Exposed aromatic rings and charged side chains ask different things of a binding partner: the rings favor nonpolar cover, while the charges need water or a polar group nearby. This site on a YdhG-like domain-containing protein from Geodermatophilaceae has both, with a tryptophan and phenylalanines lying close to arginines and a glutamate. A series of nanobody (VHH) variants was ranked against it. Every structure and every effect on binding described here came from computation rather than experiment.

Target sequence: MPTDPEADDLLSEHPEAVAATAQRLRTVLLEAHPQLEERVRRGWHSINYRDPVAGFVCAIFPTADRVQLVFEHGARLPDPEGRLSGTGKQVRTLDLTTPEEVDAAVVATFLDHAVELGAALRSR

Starting nanobody: QLQLVESGGGLVQAGGSLRLSCTASGSADLMGWFRQGPGKEREFVAYIALWVGTTYYADSVKGRFTISRDNAKNTLYLQMNSLKSEDTAVYYCAADILSLDWKDVWGKGTRVTVSS

The predicted pose of the binder on its target:
């Protein structure tokens, strides 16, 4: 059972557009990688995703006006079209404001790379 | 090991202001403030996502509290204005490193008492 029933409650605390975008993103992530374990972190207002081999893969952070799909080592992910945001050393995000902005193929590609990277990092 | 040290708590009159500080010994992805009032469970106050500086606040403190970070000092702040008696609590600094299997790091807390 990969989904966390607390996610609906968490998302209900945010504007309807933000909640709908996050729900679309949850669907896309789990359809692309059904092995991911979903866990809500109520304290940090996030929905985190783990792979059995790679460990942490990504997290959904709903905010007041958008959803951020967060990759902790996002700077190392291939991003030839410049879709990820962030200027720090490691963390990058895909920022989304509507469900229509959630491109399943784009998300799945970042997810593929994030799982591969996490597996490689944990094997060291 | 990441360590968090809070300071700045004290006694303040309702309507007053106080600034809490939290110095971190290392890097984290998220930092935030939580609080535990008398007879209550620990509750979220505010966080800052260090990757872009995005902030999020509990409804009960919006417009009155401001979270911020001084990167040079590796210090997190909570500016608390227009304080109310219900803000009385022990305030805890917390931090998270996403890849460390979601184990949060917590400070020991600093006590804030708001008198009428």
């Amino acid at each position: 059972m990969p989904t966390d029933p607390e996610a609906d409650d968490l998302l209900s605390e945010h504007p309807e557009a933000v909640a709908a975008t996050a729900q679309r993103l949850r669907t896309v992530l789990l359809e692309a990688h059904p092995q991911l374990e979903e866990r809500v972190r109520r304290g940090w207002h996030s929905i985190n995703y783990r792979d059995p081999v790679a460990g942490f893969v990504c997290a959904i952070f709903p905010t007041a006006d958008r959803v951020q799909l967060v990759f902790e080592h996002g700077a190392r992910l291939p991003d030839p079209e410049g879709r990820l945001s962030g200027t720090g050393k490691q963390v990058r995000t895909l920022d989304l404001t509507t469900p229509e902005e959630v491109d399943a193929a784009v998300v799945a590609t970042f997810l593929d790379h994030a799982v591969e990277l996490g597996a490689a990092l944990r094997s060291r | 090991q990441l360590q968090l040290v809070e300071s700045g708590g004290g006694l303040v009159q309702a309507g007053g202001s106080l600034r809490l500080s939290c110095t971190a010994s290392g890097s984290a992805d998220l930092m935030g403030w939580f609080r535990q009032g008398p007879g209550k469970e620990r509750e979220f106050v505010a966080y800052i996502a260090l990757w872009v500086g995005t902030t999020y606040y509990a409804d009960s403190v919006k417009g009155r509290f401001t979270i911020s970070r001084d990167n040079a000092k590796n210090t997190l702040y909570l500016q608390m204005n227009s304080l109310k008696s219900e803000d009385t609590a022990v305030y805890y600094c917390a931090a998270d490193i996403l890849s460390l299997d979601w184990k949060d790091v917590w400070g020991k807390g600093t006590r804030v008492t708001v008198s009428s």

Residues are numbered sequentially along each chain, not by an antibody scheme. All swaps were in the nanobody, and each mutant was built on and compared with the working design, meaning the best variant up to that point.

The first mutant was M31K, at a methionine that only grazed the target's W44. With this swap introduced, predicted binding was far looser, and the starting design stayed in place. The mutant could not be placed on the target with any confidence, so there were no new contacts to interpret. The methionine may have supported its own loop in a way that a charged lysine could not.

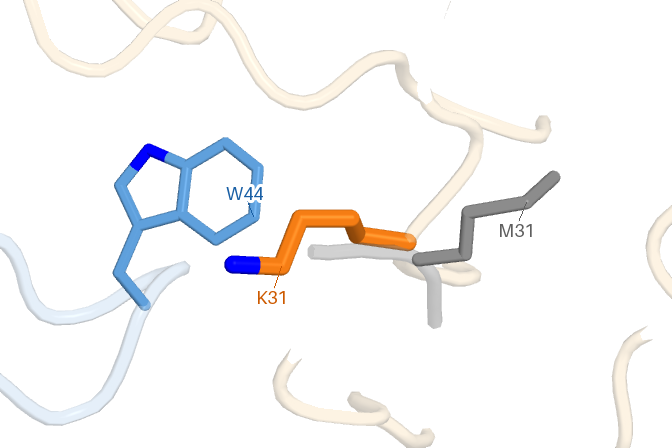
M31K beside target W44, with the old side chain in gray, the new one in orange and the target in blue. Dashes in these pictures mark polar contacts in a single prediction; some don't hold up in repeat predictions, and the text doesn't count them.

D96Y replaced an aspartate that formed a salt bridge with the target's R41 and rested against its W44. The consequence was stronger predicted binding, and the swap entered the working design. The tyrosine lay against target R41 and W44 and hydrogen-bonded to R41 and N48. A neutral but polar side chain may have suited this spot better than a charge, even with an arginine next door.

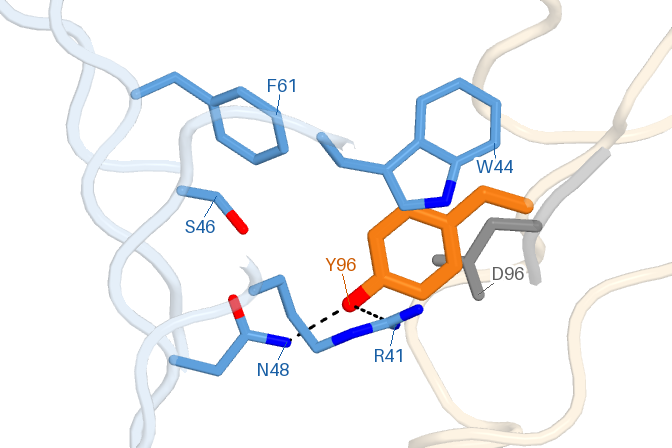
D96Y with target R41, W44, S46, N48 and F61.

G32K put a long, charged side chain on a glycine that had little contact with the target's W44. The verdict was reduced predicted binding, so the glycine stayed. The lysine reached W44, but the nanobody's F34 lost target G43 and W44, and its F44 lost target H45. The added bulk probably pushed neighboring surfaces apart.

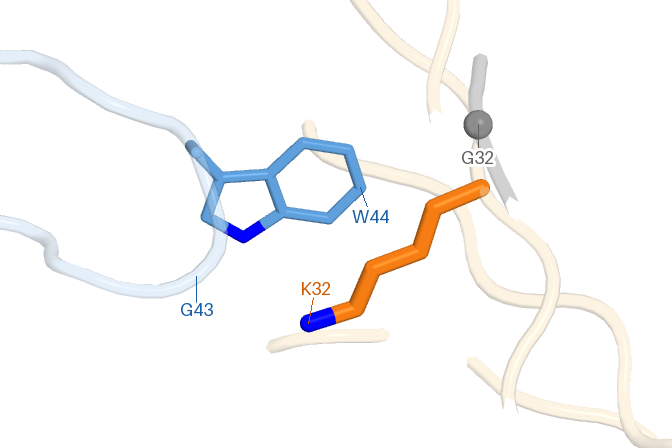
G32K with target G43 and W44.

Y47L exchanged a tyrosine lying against the target's W44 and F61 for a smaller, nonpolar residue. Once it was introduced, the modelled interaction strengthened, and Y47L joined D96Y in the working design. The leucine kept W44 and gave up F61, which the nanobody's A49 and T54 now touched. Some contacts elsewhere were lost, but removing the ring may have let this face settle more comfortably onto the target's aromatic patch.

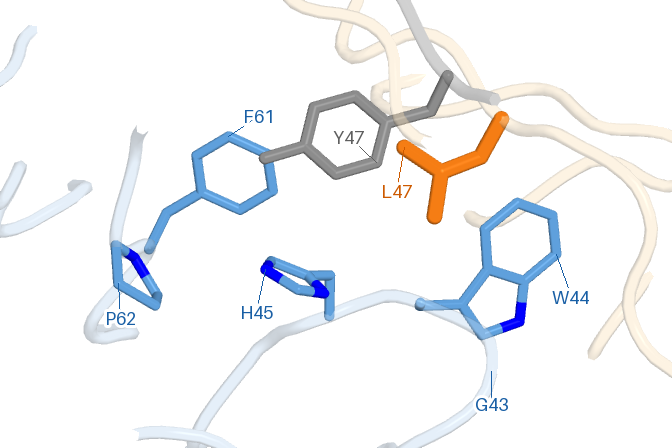
Y47L with target G43, W44, H45, F61 and P62.

Y56G removed a tyrosine that touched the target's H45 and F61 and hydrogen-bonded to the backbone of its P62. Judged against the working design, the swap diminished predicted binding and was set aside. The glycine made no lasting contact with the target. Nanobody F44 picked up target H45, and nanobody T54 shifted from target F61 to T63, but these adjustments apparently could not replace the ring.

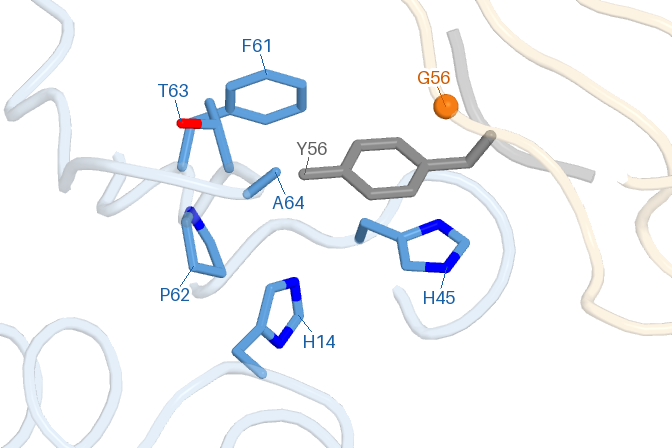
Y56G with target H14, H45, F61, P62 and T63.

Y96L replaced the tyrosine that hydrogen-bonded to the target's R41 and N48 and leaned on R41 and W44. With leucine there, the prediction was looser binding, and the tyrosine was kept. Only the W44 contact survived. A purely nonpolar side chain was probably a poor neighbor for the polar groups beside that tryptophan.

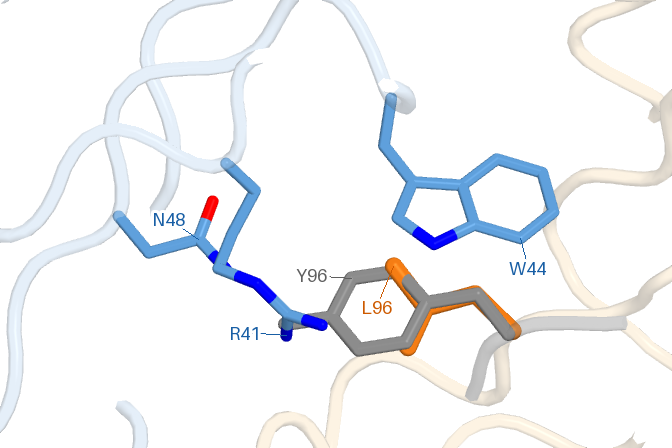
Y96L with target R41, W44 and N48.

Y96F/S99G took the hydroxyl off the same tyrosine and removed a serine that hydrogen-bonded to the target's E72 through side chain and backbone. The computed consequence was weakened binding, and neither swap was kept. The phenylalanine touched only target W44, while the glycine retained the backbone bond to E72. Nanobody D29 and L98 also lost contacts with that glutamate. The missing hydroxyls were a plausible cause, though their separate costs could not be told apart.

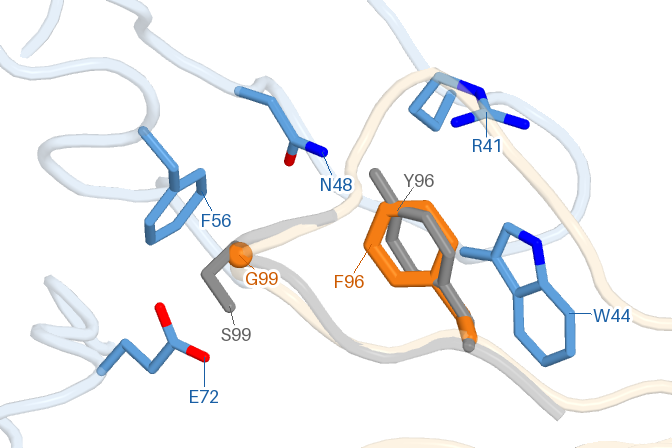
Y96F/S99G with target R41, W44, N48, F56 and E72.

D101L changed an aspartate that sat against the target's R50 in a salt bridge. The verdict was essentially unchanged predicted binding, and the working design kept its aspartate. The leucine nestled against target R50, G55 and F56, with a backbone hydrogen bond to R41. These new contacts seem to have roughly repaid the loss of the charge pair.

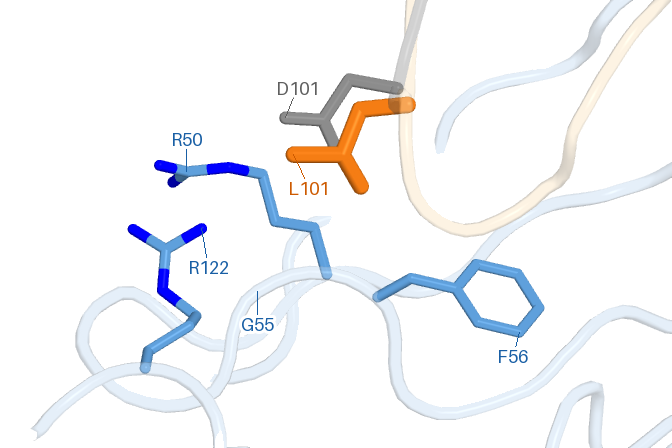
D101L with target R50, G55, F56 and R122.

D29G removed an aspartate that touched the target's E72, placing like charges close together. Once glycine was introduced, the predicted interaction weakened sharply, and the aspartate was retained. The glycine had no consistent target contact. Relieving the repulsion might have been expected to help, so the contacts did not explain this result. One possibility is that glycine left the loop too flexible to hold its shape.

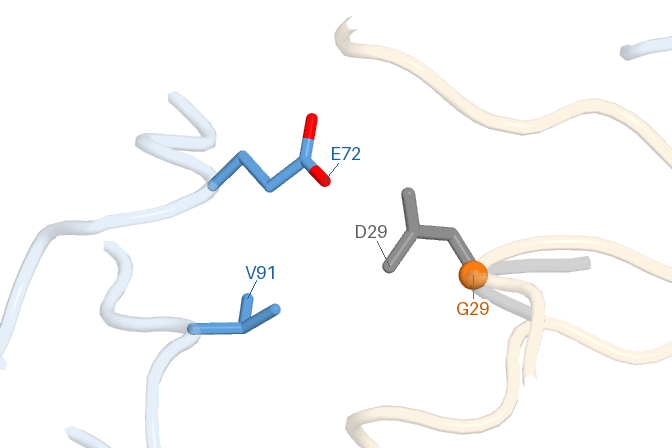
D29G with target E72 and V91.

L98N/W102Q replaced two hydrophobic residues with amides. The leucine had touched the target's F56 and E72, with a backbone hydrogen bond to the latter, and the tryptophan had lain against target R39, R41 and R50. Compared with the working design, the pair gave diminished predicted binding and was dropped. The asparagine still touched F56 and hydrogen-bonded to E72, but the glutamine found no stable partner, and nanobody S99 lost its bonds to target E72. Either swap, or both, could have been responsible.

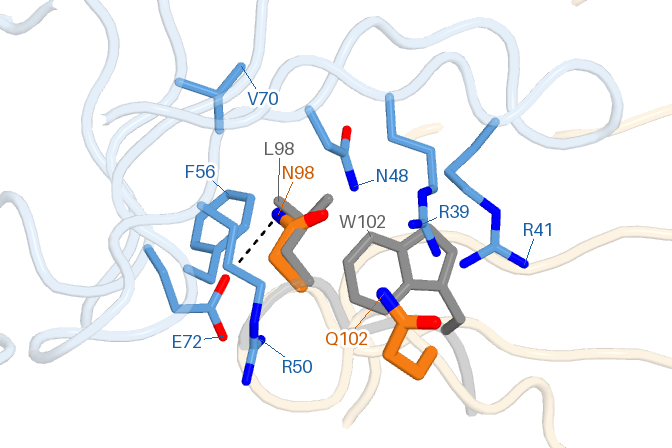
L98N/W102Q with target R39, R41, R50, F56 and E72.

W51L/S99R altered a tryptophan that spanned the target's F61, V70 and V91 and hydrogen-bonded to its Q68, along with the serine bonded to target E72. With both introduced, predicted binding became much looser, and the working design stood. No reliable arrangement of the complex emerged. Leucine may have been too small for the hydrophobic patch, or arginine too large for the serine's place, but neither swap was tested alone.

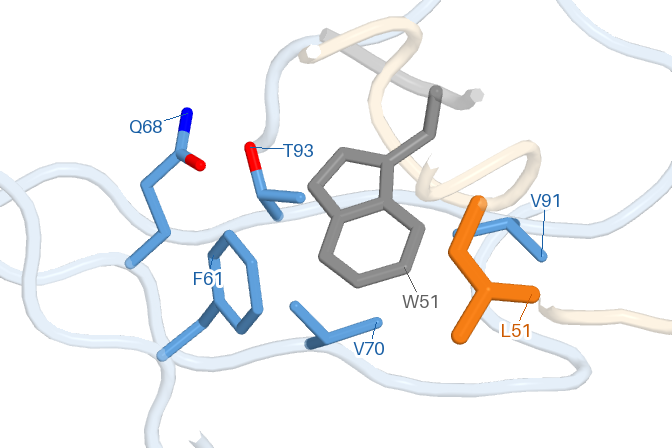
W51L with target F61, Q68, V70, V91 and T93.

Y56H returned to the tyrosine that met the target's H45, F61 and P62 backbone. The predicted consequence was binding preserved at about the same level, so the tyrosine remained. Histidine reproduced those contacts, including the hydrogen bond. Set beside the glycine mutant, this suggested that a ring with a polar group mattered more than which ring it was.

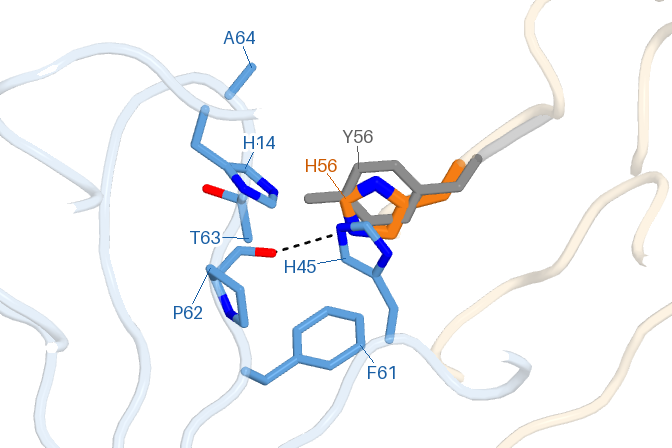
Y56H with target H14, H45, F61, P62 and T63.

L30M swapped a leucine that rested on the target's W44 and F61. The computed verdict was no real change in binding, and the leucine stayed. Methionine touched the same rings, so this position appeared to tolerate either hydrophobic side chain of similar size.

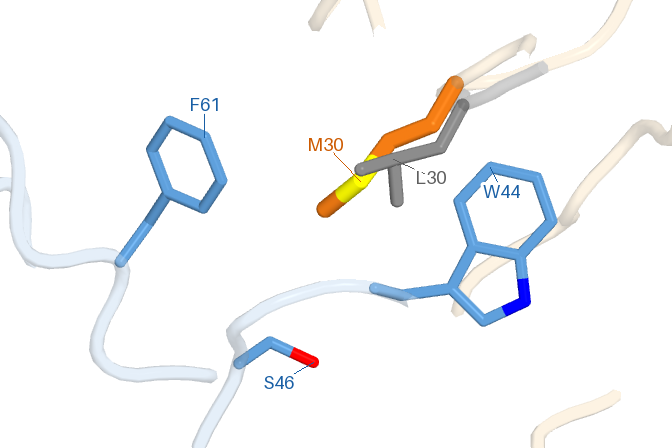
L30M with target W44, S46 and F61.

V52D/W102E placed acids at a valine that only brushed the target's F61 and Q68 and at the tryptophan lying on target R39, R41 and R50. Once they were introduced, the predicted interaction strengthened, and both passed into the working design. The aspartate formed a salt bridge with target R66 and a hydrogen bond with Q68, while the glutamate formed a salt bridge with target R39. Nanobody Y56 meanwhile lost target F61 and P62. Pairing acids with arginines probably outweighed the lost packing, although neither swap could be credited on its own.

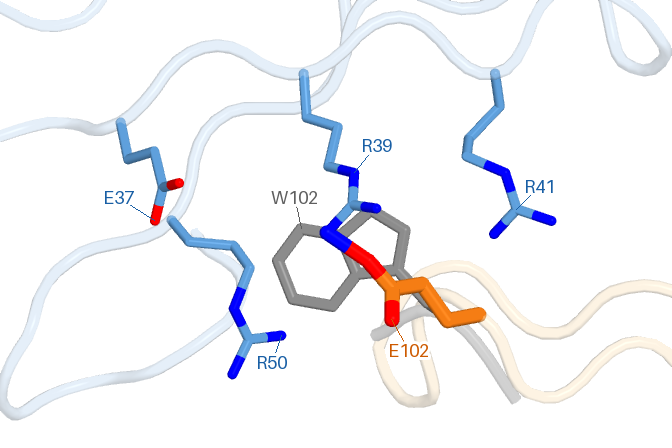
W102E with target E37, R39, R41 and R50.

G32I/Y56Q changed the glycine near the target's W44 and the tyrosine that by then touched target H14 and H45. Judged against the working design, this mutant had diminished predicted binding and was not carried forward. The isoleucine contacted W44, and the glutamine hydrogen-bonded to target H45 and the P62 backbone. As with G32K, nanobody F34 lost target G43 and W44. That repetition pointed to crowding at position 32, though losing the ring at 56 may also have mattered.

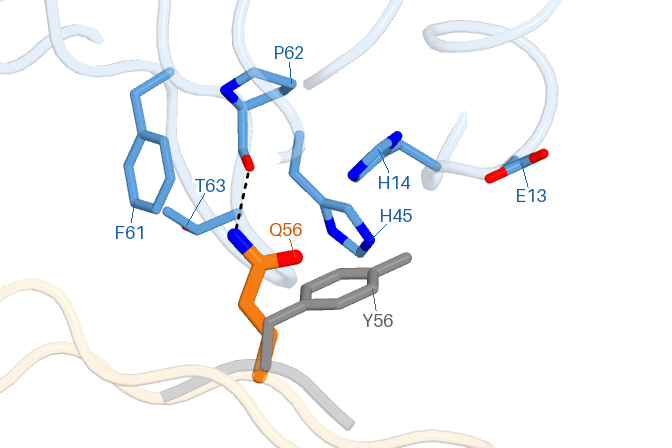
Y56Q with target H14, H45, F61, P62 and T63.

Y96N put a small amide in place of the tyrosine that touched the target's R41 and W44 and hydrogen-bonded to R41 and N48. With asparagine there, predicted binding held about steady, and the working design was unchanged. Like leucine before it, the asparagine kept only the W44 contact, so contacts alone did not explain why it fared differently. Neutral polarity may have counted for more than the tyrosine's particular bonds, though the surrounding design had also changed since the leucine mutant.

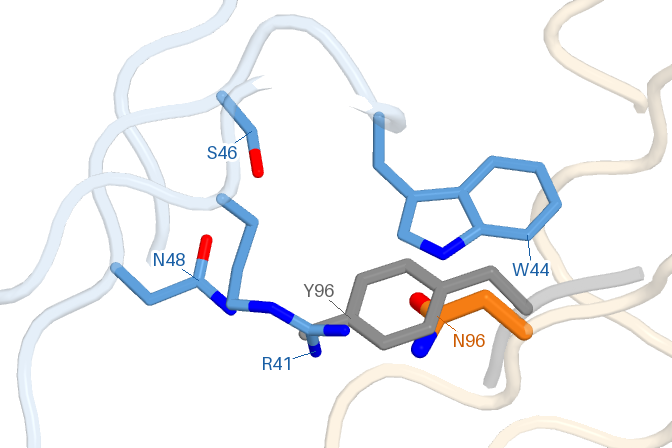
Y96N with target R41, W44, S46 and N48.

D104I replaced an aspartate that formed a salt bridge with the target's R41 and both touched and hydrogen-bonded to its W44. The consequence was weaker predicted binding, and the aspartate was kept. The isoleucine still touched W44 but could form neither polar interaction. Nanobody E102 gained bonds to target R41 and N48, apparently without making up the difference.

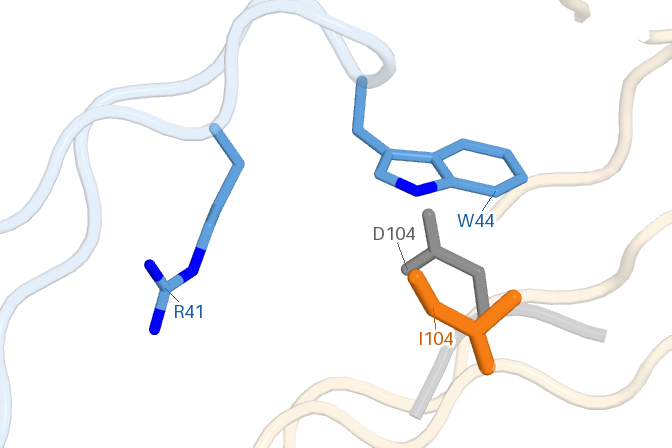
D104I with target R41 and W44.

The best design overall carried Y47L/V52D/D96Y/W102E. Its predicted binding was far better than that of the starting nanobody, and its interface was modelled with confidence.

Final nanobody: QLQLVESGGGLVQAGGSLRLSCTASGSADLMGWFRQGPGKEREFVALIALWDGTTYYADSVKGRFTISRDNAKNTLYLQMNSLKSEDTAVYYCAAYILSLDEKDVWGKGTRVTVSS

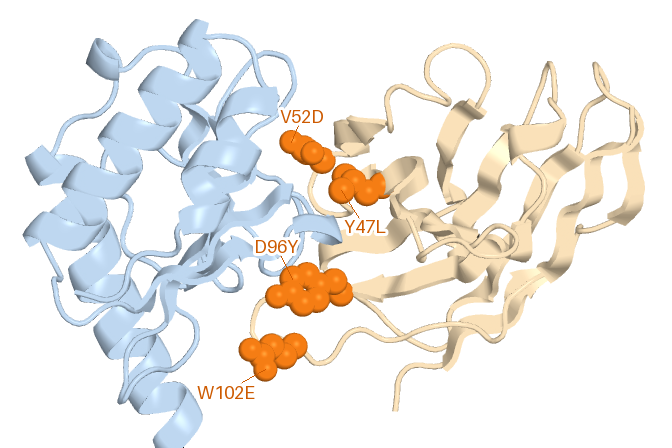
The whole final complex, with the target in pale blue, the nanobody in pale orange and the side chains that differ from the start as orange spheres.

For this target, the predictions favored hydrophobic cover over the aromatic residues, with matched polar groups around it. Nanobody L30, F34 and L47 covered target W44, with methionine an equal option at 30 and leucine preferred to tyrosine at 47. Nanobody W51 lay across target F61, V70 and V91, while nanobody L98 and S99 met target F56 and E72, although these three positions were changed only in double mutants. Nanobody position 56 did best with a polar ring, and 96 with a neutral polar side chain such as tyrosine or asparagine.

The target's arginines were best met with acids: nanobody D104 against target R41, and nanobody D52 and E102, tested together, against target R66 and R39. The acid at nanobody position 101 could give way to leucine. In the nanobody, the predictions argued against bulk at G32, lysine at M31, glycine at D29 or Y56, and purely nonpolar side chains at 96 or 104. Positions 29, 31 and 32 deserve particular care, since they touched the target only lightly and yet swaps there were predicted to be costly.